Side-chain replacements in a minibinder for a DUF4145 protein

The target was a bacterial DUF4145 domain-containing protein.

Target sequence: MGNELKRDGIAEIISSYSCDACLRIIPIYWDIDGWTGQNVPVVNNPEMIMTVKEDFDFENVPDSIKSEIDEALDCLSVNAYHGFAALCRRSVQAICDNLGADGSTKVQNQITELLEMMGLDKEWEDMAKQIMLTGHDGAHPQLPEVNLKRASVLISLLQDLTYQLYTRPGKIKEAAKLRKEAIQKGK

Starting minibinder sequence: SNADRLERTIKEFLAELERHLKEDPDNEDVKENIERARQLIRDAREAKREGDKKRVKEVLKQAFLLVHRYAIVAKVDSPEVDNIRRNLIIVRR

Folding the sequences together gives this model.
């Protein structure tokens, strides 16, 4: 941190604040625009170095898929929407691989096959399709931009997809187990 | 036949469940999955005897969901379970 207070050229400083509500440390990035007497920096352009990561329910999500989504959420937290969208598409591909799809076929065919095996409806296929299309847009500079509004919808679709495939089945099993235990204890 | 491949793949899953039970003999979830896998084997044999291709597909989907739910609950991410999932998808084709 000390060398970041140099007088020459563009320099930067990091300061730390406490959130009054949650007491977390909030690091703020500043540009140094100049210096006053006694080497006191004049700072401008405050920028929070870390943003709060979106909440995502990873319960029962396989580690390989969780890793892809976690990286996507890192991109989202720094407003890297094109990277976010591309990693959401990559996450759908990781889901297809986890469920045993033949990676030599087109991902759209893999999605259709797996959703039929899982007994999912057309709306599930449509959600996966939109994630794939939006991720394609994010990977190609000539295609429409992925902005905050599109990214917000995309994370909701990805959460719904992983929740229904992994998290919900695990919760249903746990609920059944707890009920069985409660019945045995109530005897 | 598809029914024969289905039965063979469910038997592979049953063998994996039996290995798991040997390592954790008091696991009631694994015991329940073993009974369900055995029932699916019986269902596949009956569907084959009757020539009921629709029933074979229903048993296939039930087997796939059983393997999927087992992997989630047991937190299994092994080559054996991966292969079983892939083989079930191949049977569908």
């Amino acid at each position: 941190m000390g060398n970041e207070l140099k007088r020459d050229g563009i320099a930067e400083i990091i300061s730390s604040y406490s959130c009054d509500a949650c007491l977390r440390i909030i690091p703020i990035y500043w540009d140094i625009d100049g210096w006053t007497g006694q080497n006191v920096p004049v700072v401008n352009n405050p920028e929070m170095i870390m943003t709060v990561k979106e909440d995502f329910d990873f319960e029962n999500v396989p580690d390989s898929i969780k890793s892809e989504i976690d990286e996507a959420l890192d991109c989202l937290s720094v407003n890297a929407y094109h990277g976010f969208a591309a990693l959401c598409r990559r996450s759908v591909q990781a889901i297809c691989d986890n469920l045993g799809a033949d990676g030599s076929t087109k991902v759209q065919n893999q999605i259709t096959e797996l959703l039929e095996m899982m007994g999912l409806d057309k709306e599930w296929e449509d959600m996966a399709k939109q994630i794939m299309l939006t991720g394609h847009d994010g990977a190609h500079p000539q295609l429409p931009e992925v902005n905050l509004k599109r990214a917000s919808v995309l994370i909701s679709l990805l959460q719904d997809l992983t929740y229904q495939l992994y998290t919900r089945p695990g919760k249903i099993k746990e609920a059944a187990k707890l009920r069985k235990e409660a019945i045995q204890k109530g005897k | 036949s598809n029914a024969d491949r289905l039965e063979r793949t469910i038997k592979e899953f049953l063998a994996e469940l039996e290995r798991h039970l040997k390592e954790d003999p008091d696991n009631e979830d694994v015991k329940e999955n073993i009974e369900r896998a055995r029932q699916l084997i019986r269902d596949a044999r009956e569907a084959k005897r009757e020539g009921d291709k629709k029933r074979v597909k229903e048993v296939l989907k039930q087997a796939f969901l059983l393997v999927h739910r087992y992997a989630i609950v047991a937190k299994v991410d092994s080559p054996e379970v991966d292969n079983i999932r892939r083989n079930l998808i191949i049977v569908r084709r």

All structures and binding outcomes described here were estimated by computation, and none was measured.

Trial 1. Changing binder leucine 60 to alanine made no appreciable difference to the calculation, so the starting design remained the reference. Leu60, on helix 3, had rested against target Met117, which the shorter alanine only grazed. Binder Arg92 also lost its contacts with target Glu113. Neither loss appeared to matter much.

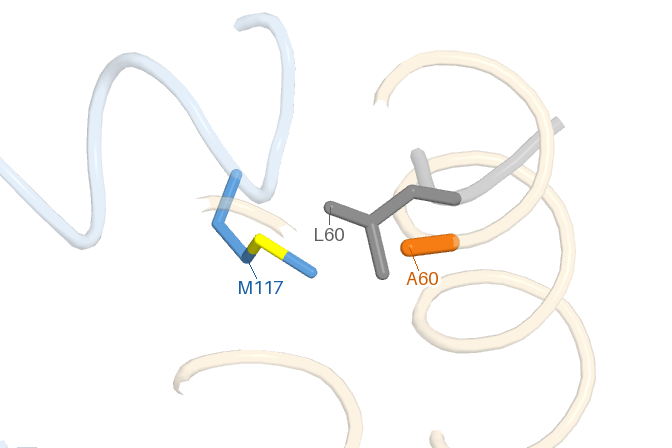
Leucine 60 to alanine beside target Met117, with the old side chain gray, the new one orange and target residues blue. In every panel, a dashed line is a polar contact in that particular model; only those that persist from model to model count as bonds in the text.

Trial 2. Replacement of arginine 85 with lysine, on binder helix 4, was strongly disfavored by the calculation. Arg85 had hydrogen-bonded to the backbone of target Asn98 and leaned on Leu99. Lysine keeps the charge but has less reach and fewer hydrogen-bond donors, which may have mattered in this background. The variant could not be placed reliably on the target.

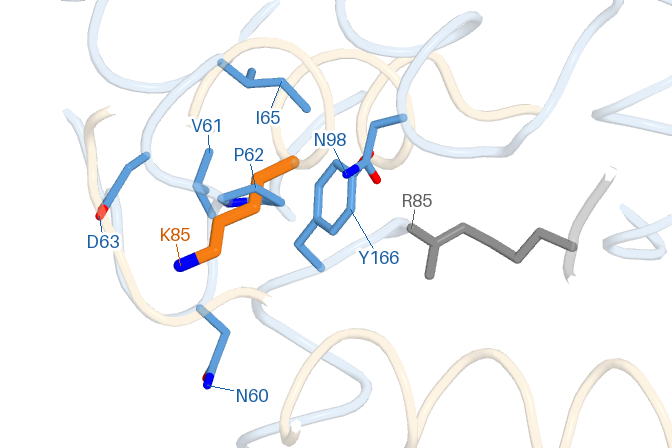
Arginine 85 to lysine, overlaid on the reference pose near target Asn60, Asn98 and Tyr166.

Trial 3. Two binder replacements, glutamate 32 to tyrosine and isoleucine 72 to valine, were together neutral and were not kept. On helix 2, Tyr32 gave up a salt bridge to target Lys173 and found no lasting partner. On helix 3, the smaller Val72 lost target Pro169 but still touched Asn60 and Tyr166, adding a backbone hydrogen bond to Asn60. Gains and losses may have balanced.

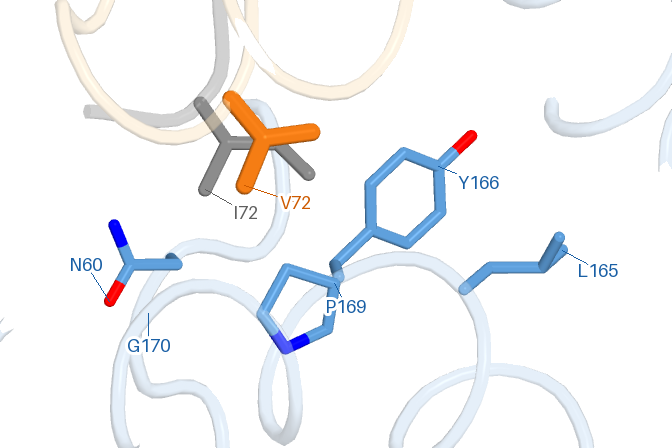
Isoleucine 72 to valine among target Asn60, Tyr166 and Pro169.

Trial 4. The calculation heavily disfavored valine 73 to threonine on binder helix 3. Val73 had lain against target Lys173, whose long hydrocarbon stem can suit a nonpolar neighbor. Threonine has nearly the same shape but trades a methyl for a hydroxyl, so polarity was the likely problem. No dependable model of the complex emerged to confirm this.

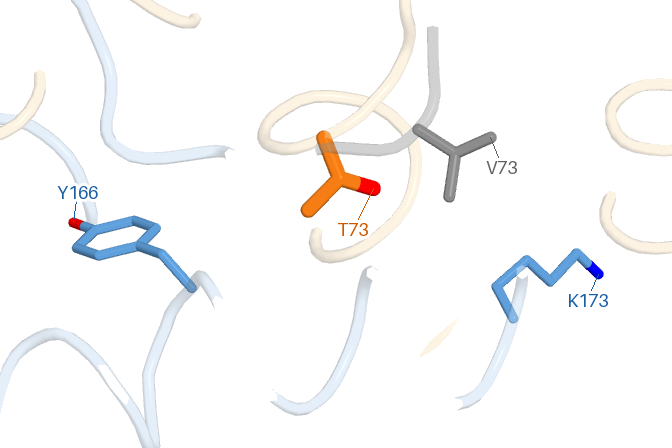
Valine 73 to threonine, overlaid on the reference pose beside target Tyr166 and Lys173.

Trial 5. Lysine 61 to valine and phenylalanine 64 to valine, both on binder helix 3, were sharply disfavored as a pair. Both original residues had touched target Met117, and Phe64 also covered Met118. Short, branched valines probably reached these methionines poorly and may have destabilized the helix. The variant's placement was uncertain, and the two effects could not be separated.

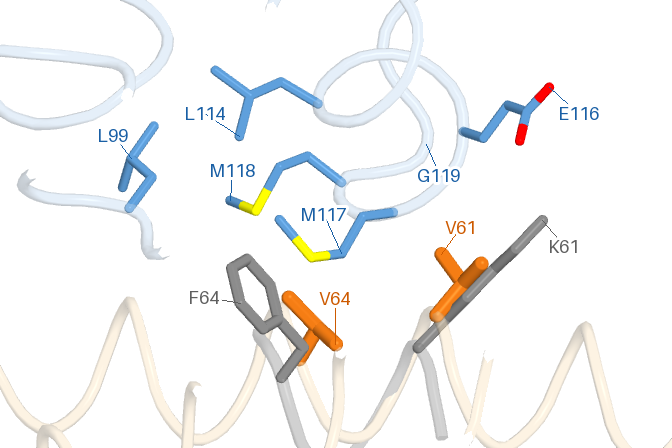
Lysine 61 to valine and phenylalanine 64 to valine near target Met117 and Met118.

Trial 6. Arginine 86 to tyrosine, on binder helix 4, was disfavored by a wide margin. Arg86 had formed a salt bridge with target Asp97 and lain over Gly100. A rigid, neutral ring offers neither arginine's charge nor its flexibility, a possible reason that no convincing bound arrangement was found.

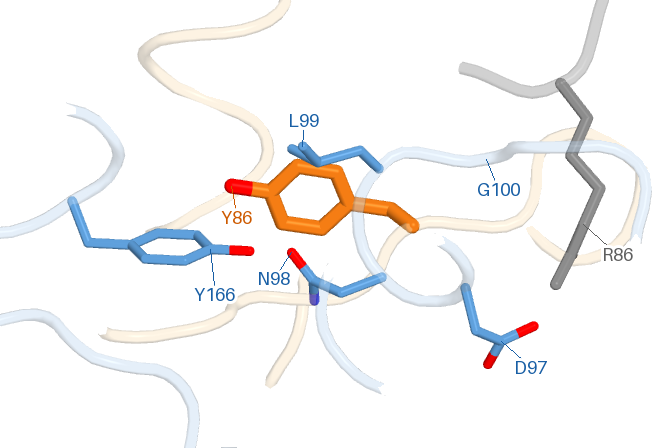
Arginine 86 to tyrosine, overlaid on the reference pose near target Asp97 and Gly100.

Trial 7. Changing binder arginine 85 to threonine was strongly disfavored. Threonine was probably too short to reproduce the hydrogen bond to the target's Asn98 backbone and the packing against Leu99. This inference rested on the old contacts, since the new ones could not be modelled with confidence.

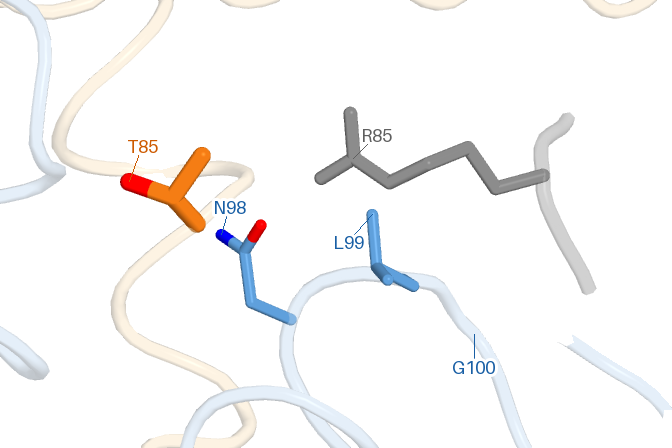
Arginine 85 to threonine, overlaid on the reference pose by target Asn98, Leu99 and Gly100.

Trial 8. Arginine 69 to glutamate, on binder helix 3, was favored by the calculation and became part of a new reference. Arg69 had made no persistent contact, whereas Glu69 lay against target Lys173 and formed a salt bridge with it. Reversing the charge plausibly turned repulsion into attraction. The gain came even though binder Asp29 lost its own bridge to Lys173 and binder Arg92 let go of target Glu113.

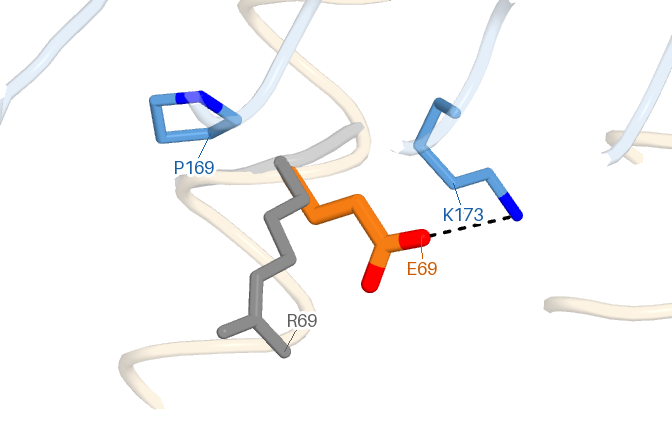
Arginine 69 to glutamate beside target Pro169 and Lys173.

Trial 9. Aspartate 82 to serine with arginine 86 to tyrosine, both on binder helix 4, was heavily disfavored against the new reference. Asp82 had only brushed target Asn98, while Arg86 had rested on target Gly100, and the variant had no trustworthy pose. Trial 6 made tyrosine the likelier cause. Because Arg86 had no salt bridge in this reference, losing that bridge could not explain both results.

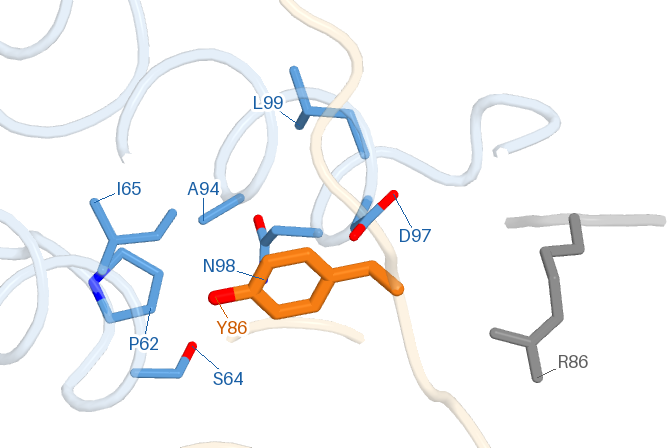
Arginine 86 to tyrosine, overlaid on the reference pose with target Asp97, Asn98 and Leu99.

Trial 10. The calculation favored arginine 92 to alanine on binder helix 4, and this replacement was carried forward. Arg92 had touched target Glu116 and Met117 and made a salt bridge with the glutamate, while Ala92 scarcely reached Met117. Elsewhere, binder Arg86 gained a bridge to target Asp102. Alanine's preference for helices may have helped, but the contacts alone did not clearly explain the gain.

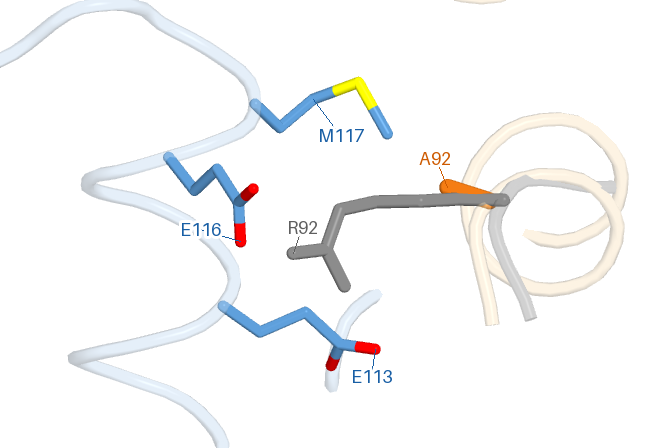
Arginine 92 to alanine near target Glu113, Glu116 and Met117.

Trial 11. Aspartate 82 to arginine and arginine 85 to lysine, on binder helix 4, were favored together and entered the reference. Where Asp82 had lacked a stable partner, Arg82 lay against target Asp97 and Asn98. Lys85 kept the hydrogen bond to the target's Asn98 backbone and the contact with Leu99. Binder Asp77 gained hydrogen bonds to target Ser64 and Asn98, and binder Ile89 reached target Gly100, although binder Arg86 lost its bridge to target Asp102. Lysine had fared badly alone in trial 2, so its acceptance apparently depended on context. A positive Arg82 beside the acidic Asp97 may have supplied that context, as may the earlier replacements.

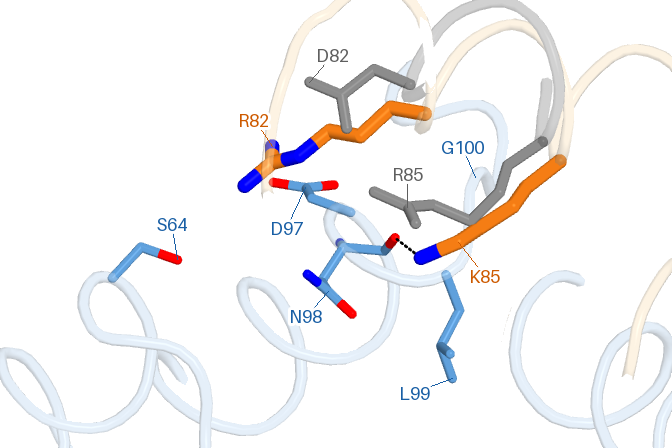
Aspartate 82 to arginine and arginine 85 to lysine with target Ser64, Asp97, Asn98 and Leu99.

Trial 12. Glutamate 35 to lysine, on binder helix 2, was neither favored nor disfavored, and the reference stood. Neither side chain engaged the target consistently, which probably explained why even a charge reversal had so little effect.

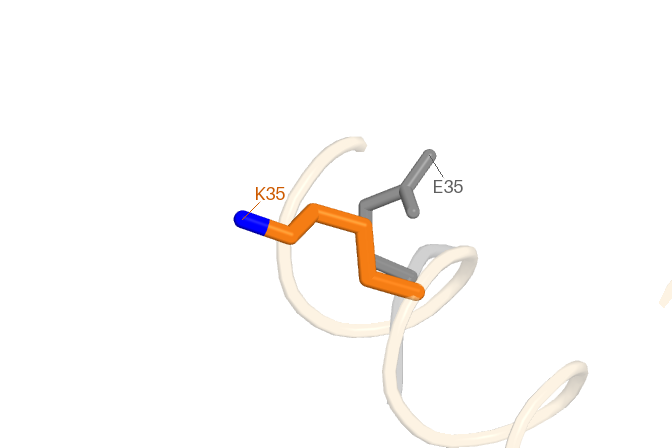
Glutamate 35 to lysine, with no target residue near enough to draw.

Trial 13. The calculation was indifferent to changing binder lysine 61 to methionine, so lysine stayed. Both side chains lay against target Met117, suggesting that this contact used the length of the lysine more than its charge.

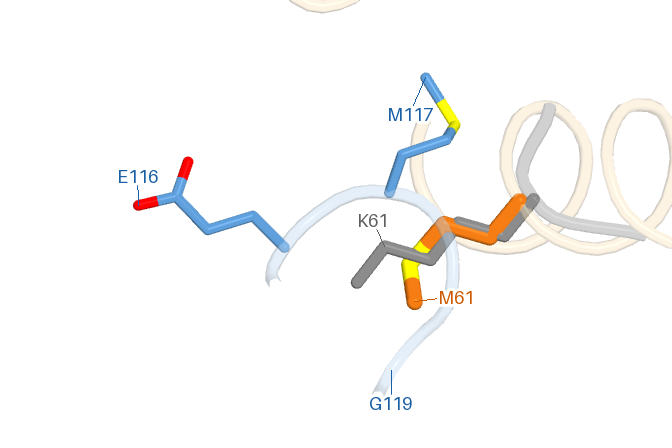
Lysine 61 to methionine near target Glu116, Met117 and Gly119.

Trial 14. Aspartate 77 to tyrosine, in a binder loop, combined with arginine 82 to threonine was disfavored. Tyr77 leaned on target Pro62 in place of the hydrogen bonds to Ser64 and Asn98. Thr82 only skimmed target Asp97, Asn98 and Gly100. Both replacements eroded contacts gained in trial 11, and either could have caused the decline.

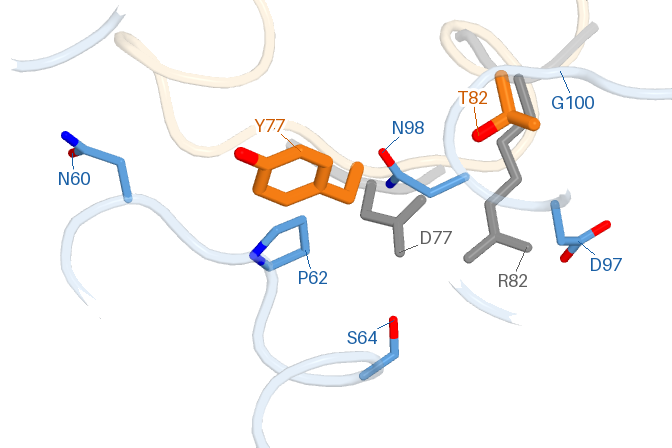
Aspartate 77 to tyrosine and arginine 82 to threonine with target Pro62, Ser64, Asp97 and Asn98.

Trial 15. Changing binder phenylalanine 64 to tyrosine came out about level with the reference and was not adopted. The ring still covered target Met117 and Met118, while packing against target Leu99 gave way to a hydrogen bond with its backbone. Binder His68 also lost touch with Leu99. The new bond may simply have offset the lost packing.

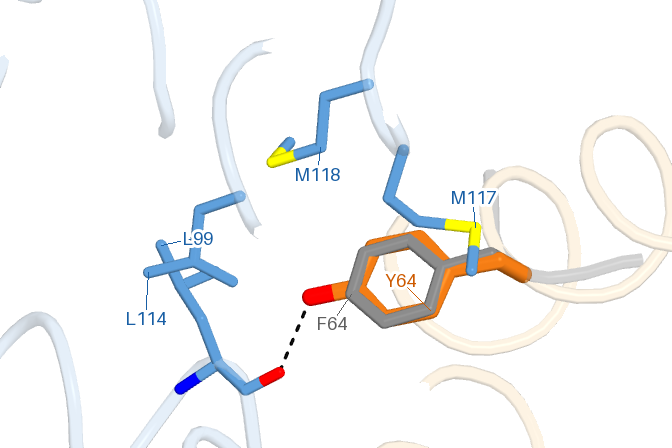
Phenylalanine 64 to tyrosine among target Leu99, Leu114, Met117 and Met118.

Trial 16. Phenylalanine 64 to glutamine, paired with arginine 93 to lysine at the binder's C terminus, was disfavored by the calculation. Gln64 retained only target Met118, and binder Leu60, Lys61 and Leu65 all lost their methionine contacts. Lys93 preserved the salt bridge to target Glu113 and touched Met117, while binder Arg86 gained bridges to target Asp102 and Glu113. Lost nonpolar packing seemed the likelier cause, although neither replacement was tested alone.

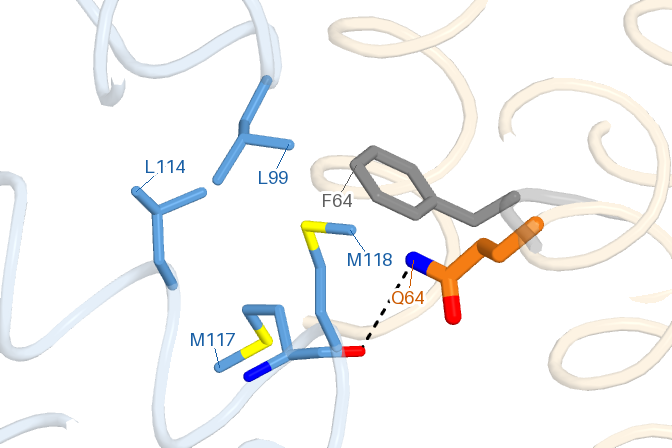
Phenylalanine 64 to glutamine among target Leu99, Leu114, Met117 and Met118.

Trial 17. Changing binder lysine 61 to tyrosine left the outcome essentially unchanged, and the reference was retained. Tyr61 kept the contact with target Met117 and added packing and a hydrogen bond to Glu116, while binder Ala92 settled against Met117. These extra contacts brought no evident gain in predicted binding.

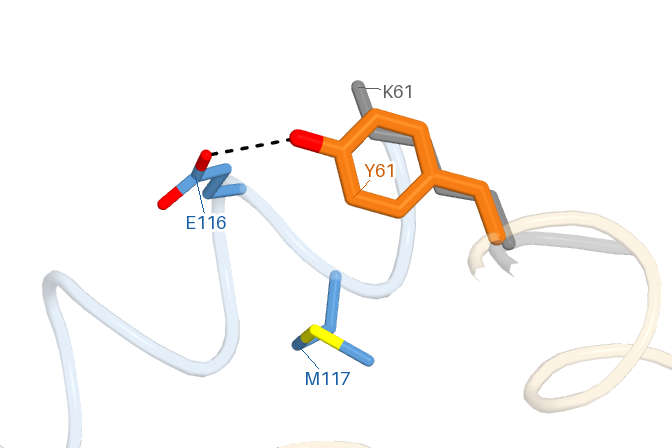
Lysine 61 to tyrosine beside target Glu116 and Met117.

The best design overall was the reference established in trial 11, which the calculation strongly favored over the start and modelled with a confident interface. It carried arginine 69 to glutamate, aspartate 82 to arginine, arginine 85 to lysine and arginine 92 to alanine.

Final sequence: SNADRLERTIKEFLAELERHLKEDPDNEDVKENIERARQLIRDAREAKREGDKKRVKEVLKQAFLLVHEYAIVAKVDSPEVRNIKRNLIIVAR

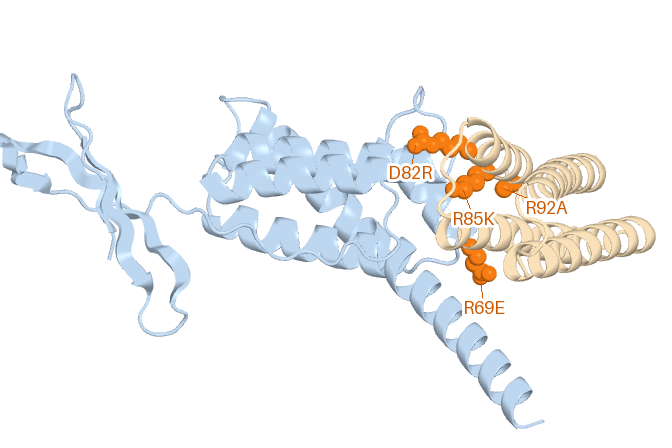
The whole final complex, with the target pale blue, the binder pale orange and side chains that differ from the start shown as orange spheres.

On binder helix 3, the predictions favored a largely nonpolar face over target Met117 and Met118, centered on phenylalanine or tyrosine at position 64. Position 60 tolerated alanine, and position 61 accepted lysine, methionine or tyrosine. Binder Leu65 and His68 shared this face but were never varied. Further along, isoleucine or valine at 72 met target Asn60 and Tyr166. Near target Lys173, the preference was for nonpolar valine at 73 and glutamate over arginine at 69, although the Glu69 salt bridge did not persist in the final model.

Around target Asp97 to Gly100, the predictions favored binder Asp77 as a hydrogen-bond acceptor, along with long, positive side chains at 82, 85 and 86. Lysine at 85 was favored only in a background that included Arg82. Alanine was preferred to arginine at 92, and a basic residue at 93 paired with target Glu113. The binder changes to avoid, by the same predictions, were threonine at 73 or 85, tyrosine at 86, and the combinations that removed the aromatic ring at 64 or replaced Asp77 and Arg82 together.